Student: The target is acylphosphatase from Sulfobacillus: MSIKRYRVTVVGRVQGVGFRQSAWEVAQRYHISGWVRNCSDPSQVQLEIEGEQEQVSSFIEWLQHGPTFARVDHVYHEEMPVQGSSQFEIRR

The starting design is a 92-residue minibinder: DELAKKLKKVFDVDYLLAIKTIGDYTAYIYSNDPDATLEDPEAYFFYYVIKDGKHIMLTGYKALSDDELLDLVKKKVEKGEDVYPLEEVLNQ

The two are predicted to dock like this:
Amino acid sequence: MSIKRYRVTVVGRVQGVGFRQSAWEVAQRYHISGWVRNCSDPSQVQLEIEGEQEQVSSFIEWLQHGPTFARVDHVYHEEMPVQGSSQFEIRR
Amino acid sequence: DELAKKLKKVFDVDYLLAIKTIGDYTAYIYSNDPDATLEDPEAYFFYYVIKDGKHIMLTGYKALSDDELLDLVKKKVEKGEDVYPLEEVLNQ
């Protein structure tokens, strides 16, 4: 059992497509904590995600596609120290 | 406007700035910045354009004149890009 945390940047048509709400719903399913926000660059959404390694990997795989109306071009992720987050929140 | 409320919920956009009729199209225009107006040259906007049971998405654009918006919408329709059945949005 290994807890991992990643900082993630999703690039594409990812704002104004329901991305943050969908990420929150998927995070509940995979027991992911952290947060998601829209970047000032309208082509980008940023996340921090923390959870069990296999569940985090599944979440990152979902990020490759996003919700129905998204078009995800790139997903960049970088491991970071675990922070012990207890929930997944949408940041405005 | 019920459609404006539905679009806001489905696409996770914060502020309806305008509903405009341009030719045969109706454009719902949103921002995620509470202080933005359509005259702000640095703001990004989200356009959901409706005609004949379809919606056309133009997300993350700086301010578009009516002519620019119409030209982009026609090109998207011709290419079949970012055009979805409106029923698909309403069923989310």

How does it sit?

Tutor: All structures and binding changes here come from computation rather than laboratory measurement. The binder's Phe11, Phe46 and Tyr48 meet the target's Gln15–Gly18 loop, while its Phe11, Met57, Tyr84, Glu88, Val89 and Gln92 gather around target Phe69. Binder Asp12, Asp14 and Asp82 form salt bridges with target arginines.

Student: Binder Phe11 touches target Gly16, Val17 and Phe69, binder Asp12 pairs with target Arg20 and Arg92, and binder Gln92 also meets that phenylalanine. Together, F11V, D12S and Q92F would impair recognition. True?

Tutor: True, predicted recognition falls sharply, leaving no reliable binding pose. Lost packing and charge may both matter, but the three effects can't be separated.

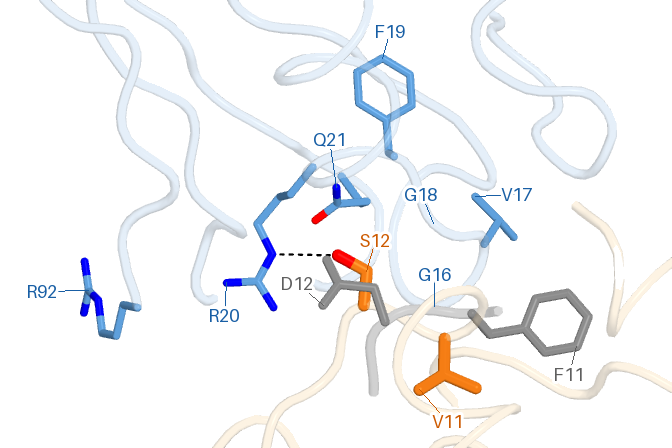
F11V and D12S near target Val17, Arg20 and Arg92, with old side chains gray, new ones orange and target residues blue. These views use one predicted model apiece and draw its polar contacts as dashes; the description keeps to bonds found in a majority of the models.

Student: Binder Thr59, on strand 4, only grazes target Arg13, Gln15 and Gly16. What would you anticipate from T59N?

Tutor: Essentially no predicted change, so the parent sequence stays. Asparagine rests against target Arg13 and hydrogen-bonds to the Gln15 and Gly16 backbone, but binder Met57 leaves target Phe69, perhaps cancelling the gain.

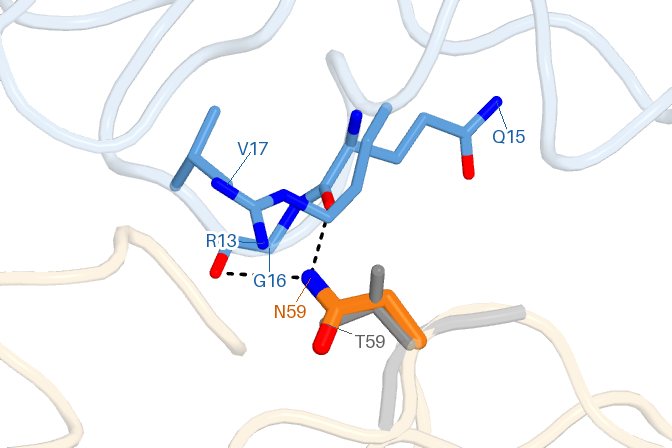
T59N beside target Arg13, Gln15 and Gly16.

Student: Binder Glu88, on helix 3, lies against target Phe69. My colleague thinks E88F binds more poorly. Does it?

Tutor: No, it is predicted to bind more strongly, and E88F joins the parent sequence. The ring contacts target Thr68 and Phe69, probably suiting that largely nonpolar patch better than a carboxylate. Binder Met57 also gains contact with target Arg13 and Val17, though binder Tyr84 loses its hydrogen bond to that arginine.

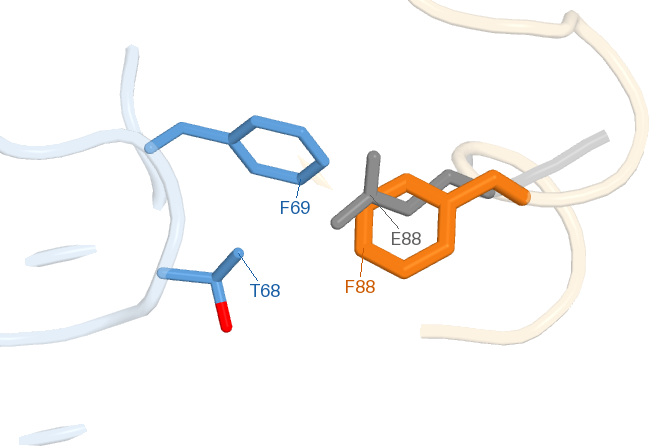
E88F beside target Thr68 and Phe69.

Student: Binder Met57 and Tyr84 both touch target Phe69, and binder Gly60 skims target Pro42. Combining M57Q, G60Y and Y84H would impair recognition. True?

Tutor: True, the predicted loss is large, with no dependable pose. More polar neighbors for target Phe69 or crowding at binder position 60 could be responsible.

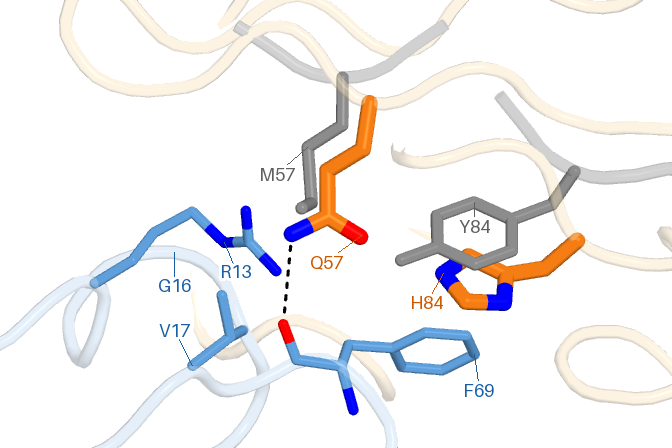
M57Q and Y84H near target Arg13, Val17 and Phe69.

Student: Binder Phe46, on strand 3, rests on target Gln15 and Gly16. What would F46Y do?

Tutor: Predicted binding declines. Tyrosine keeps both contacts and adds a hydrogen bond to target Gln15, so the contacts don't explain it. Partly burying the hydroxyl may cost more than the bond repays.

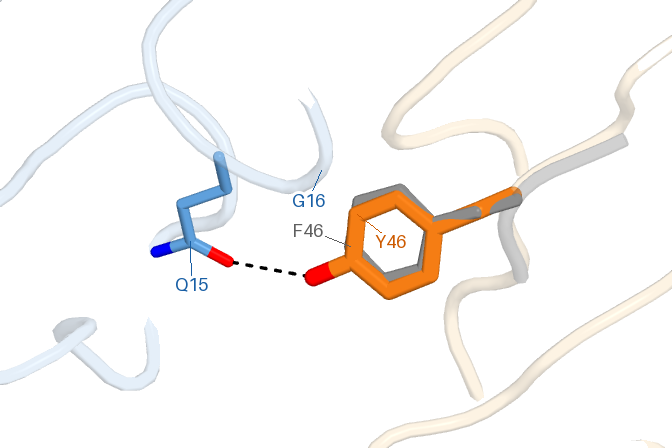
F46Y beside target Gln15 and Gly16.

Student: Binder Tyr84, on strand 5, leans on target Phe69. Is my colleague right that Y84A weakens binding?

Tutor: Yes, greatly, according to the prediction, and the binder has no clear placement. Alanine is probably too small to replace the ring's packing.

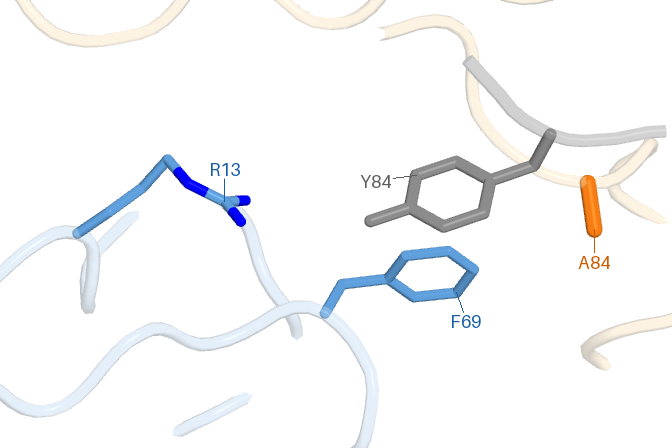
Y84A near target Arg13 and Phe69.

Student: Binder Tyr48, on strand 3, hydrogen-bonds to the backbone of target Gly16. Y48V would impair recognition. True?

Tutor: True, modelled recognition drops steeply, and the pose is uncertain. Valine lacks both the reach and the hydroxyl for that bond, a likely cause.

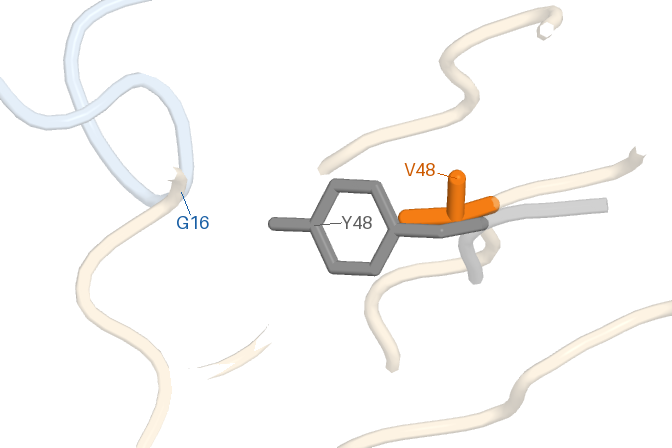
Y48V near target Gly16.

Student: In this parent sequence, loop residue Asp14 pairs with target Arg20 and Arg92. What do you expect from D14W?

Tutor: A large predicted decline, without a trustworthy pose. Tryptophan removes a negative charge and adds bulk, and either could hurt beside those arginines.

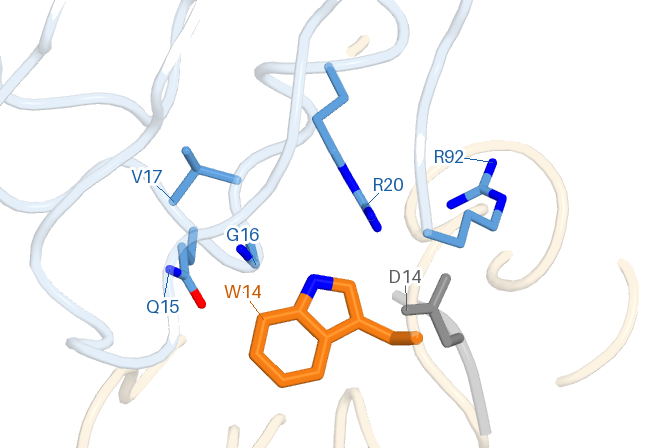
D14W, overlaid on the parent's pose, near target Arg20 and Arg92.

Student: Binder Phe11 and Asp12 cover the target from Gly16 to Gln21, and binder Tyr44 touches target Pro42. My colleague expects poorer binding from F11L, D12P and Y44I together. Your opinion?

Tutor: The prediction agrees: far poorer, with no settled arrangement. Proline removes a charge and a backbone NH, which could disrupt the loop, though the other substitutions may share the blame.

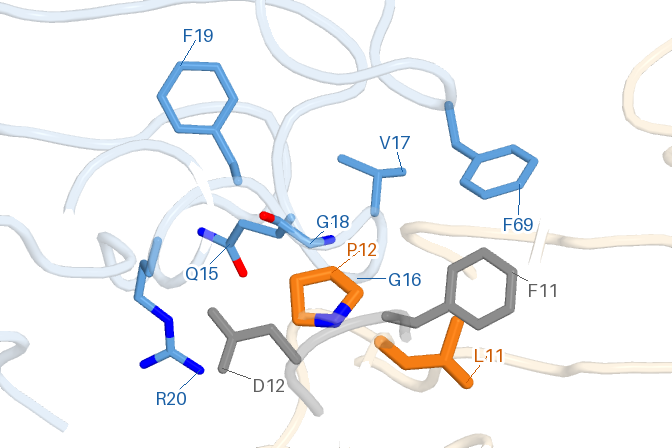
F11L and D12P, overlaid on the parent's pose, near target Val17, Gly18, Arg20 and Phe69.

Student: Besides its salt bridges, binder Asp12 hydrogen-bonds to the backbone of target Arg20 and Gln21. D12L alone would impair recognition. True?

Tutor: True, computed recognition is much worse, and no convincing pose emerges. Leucine's side chain can neither pair with arginine nor accept hydrogen bonds, which suggests the carboxylate matters.

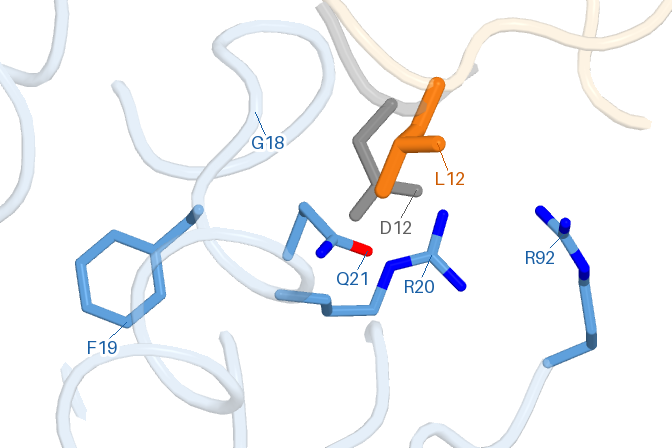
D12L near target Arg20, Gln21 and Arg92.

Student: Binder Asn32 hydrogen-bonds to target Gln15, binder Met57 touches target Arg13, Val17 and Phe69, and binder Gly60 hardly reaches target Pro42. What about N32D, M57L and G60V together?

Tutor: Predicted binding improves, and all three enter the parent sequence. The valine sits against target Pro42, the leucine keeps only target Phe69, and the aspartate brushes target Asn38. Filling the space beside the proline may outweigh several lost contacts, but no substitution can be credited alone.

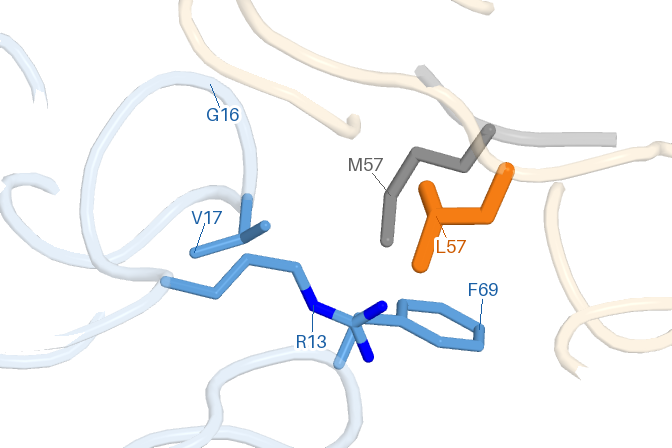
M57L near target Arg13, Val17 and Phe69.

Student: Binder Thr59 still only skirts target Arg13 and Gln15–Val17. Does T59N weaken this parent sequence, as my colleague suspects?

Tutor: Yes, predicted binding is far weaker. Asparagine meets target Arg13 without its earlier backbone hydrogen bonds, and binder Tyr61 replaces Val60 against target Pro42. The strand may have shifted, so a once neutral substitution can be costly among new neighbors.

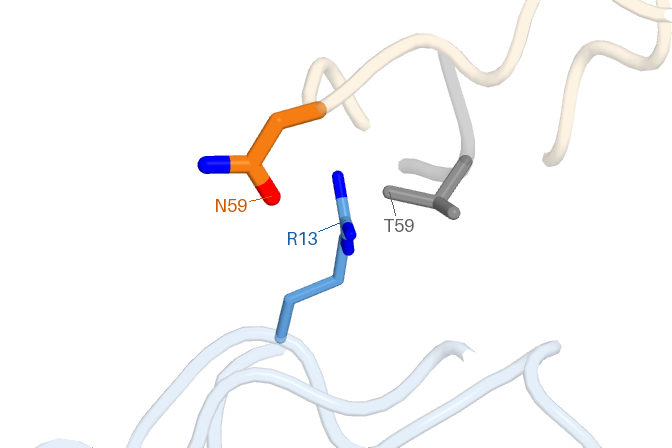
T59N near target Arg13, with the parent binder overlaid on the new pose.

Student: Binder His55, on strand 4, has no lasting contact with the target. H55L would impair recognition. True?

Tutor: Not true; predicted recognition improves, and H55L is carried forward. Leucine makes no lasting contact either, so the interface offers no explanation. It might stabilize the binder's own fold.

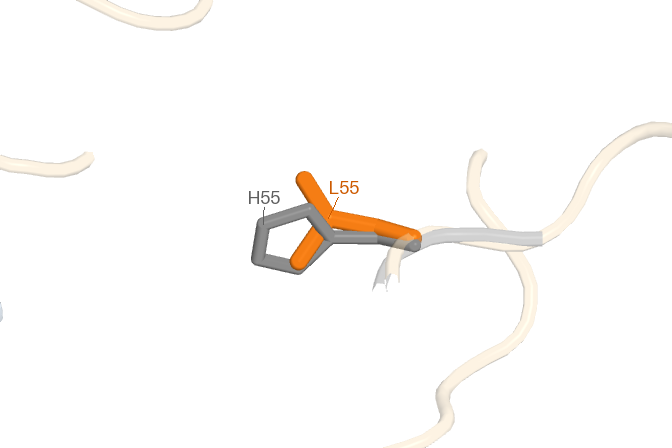
H55L, with no target residue close enough to show.

Student: Binder Phe46 still lies over target Gln15 and Gly16. What would you anticipate from F46M?

Tutor: A steep predicted decline. Methionine scarcely reaches target Gly16, while binder Leu57 and Val60 lose target Phe69 and Gln15, respectively. A flexible chain probably supports this loop less well than a flat, nonpolar ring.

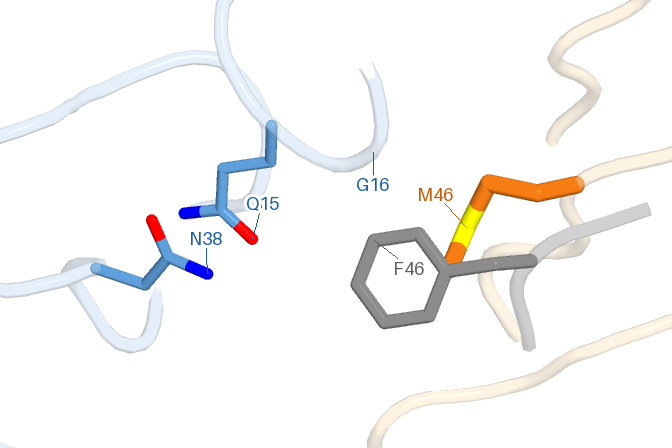
F46M near target Gln15, Gly16 and Asn38.

Student: Binder Asp14 pairs with target Arg92, binder Val60 touches target Gln15 and Pro42, and binder Val89 meets target Phe69. My colleague thinks D14L, V60L and V89I together bind more poorly. Is that so?

Tutor: Yes, by a wide predicted margin, and the pose is unresolved. Losing the salt bridge would fit the D14W result, although either enlarged valine site might also crowd the interface.

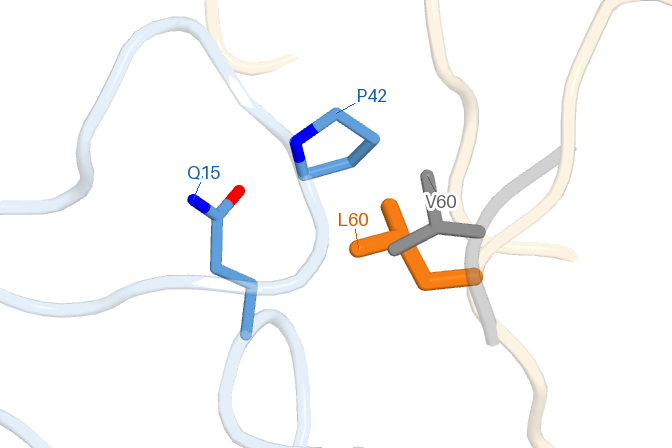
V60L, overlaid on the parent's pose, near target Gln15 and Pro42.

Student: Binder Leu64 sits in a loop without consistent target contact. L64K would impair recognition. True?

Tutor: Not true; predicted recognition stays steady, and the parent sequence is kept. Binder Val60 loses touch with target Gln15, but the lysine doesn't engage the target, probably explaining the tolerance.

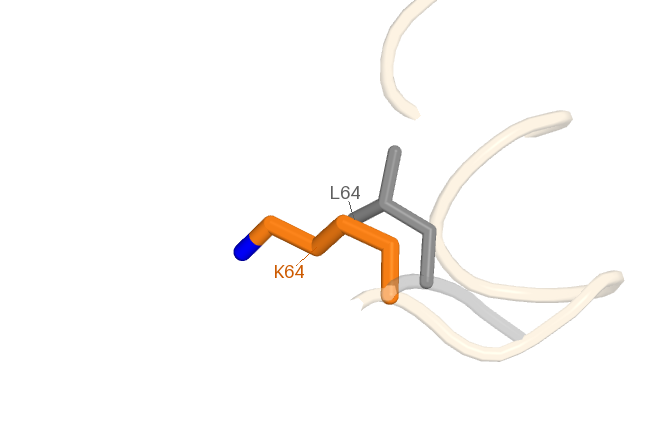
L64K, with no target residue near enough to draw.

Student: Binder Thr59 now rests on target Arg13, with binder Asp14 and Val60 placed as before. What would D14Y, T59K and V60L do together?

Tutor: Predicted binding falls heavily, with no credible pose. Removing an acid and adding a positive charge probably suits this arginine-rich surface badly, though the individual effects are unknown.

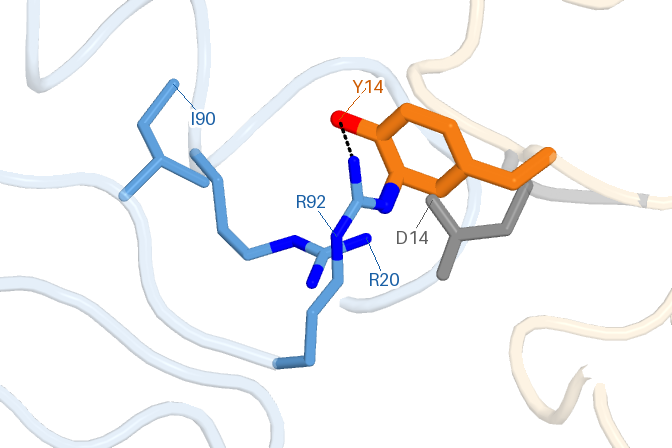
D14Y near target Arg20, Ile90 and Arg92.

Student: Which variant is best overall?

Tutor: The one carrying N32D, H55L, M57L, G60V and E88F. It has a confidently modelled interface and is predicted to bind far better than the starting design: DELAKKLKKVFDVDYLLAIKTIGDYTAYIYSDDPDATLEDPEAYFFYYVIKDGKLILLTVYKALSDDELLDLVKKKVEKGEDVYPLEFVLNQ

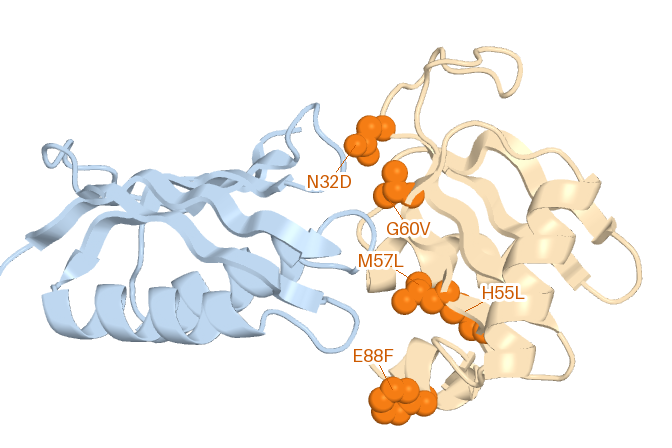
The final complex, with the target pale blue, the binder pale orange and side chains changed from the start as orange spheres.

Student: So what does this target want from a binder?

Tutor: The predictions favor aspartates at binder positions 12 and 14, facing target Arg20 and Arg92. Along the target's Gln15–Gly18 loop, they favor binder Phe46 for packing, Tyr48 for a backbone hydrogen bond, and probably Phe11, though it is never changed alone. Around target Phe69, they favor the binder's aromatic Tyr84 and Phe88, alongside nonpolar Leu57 and Val89.

Binder Val60, against target Pro42, is favored as a group with Asp32 and Leu57, and binder Leu55 seems to help indirectly. The predictions argue against replacing the two arginine-facing acids with hydrophobic residues, shrinking the aromatic side chains, adding a hydroxyl at binder position 46, or putting asparagine at 59 once its neighbors have changed.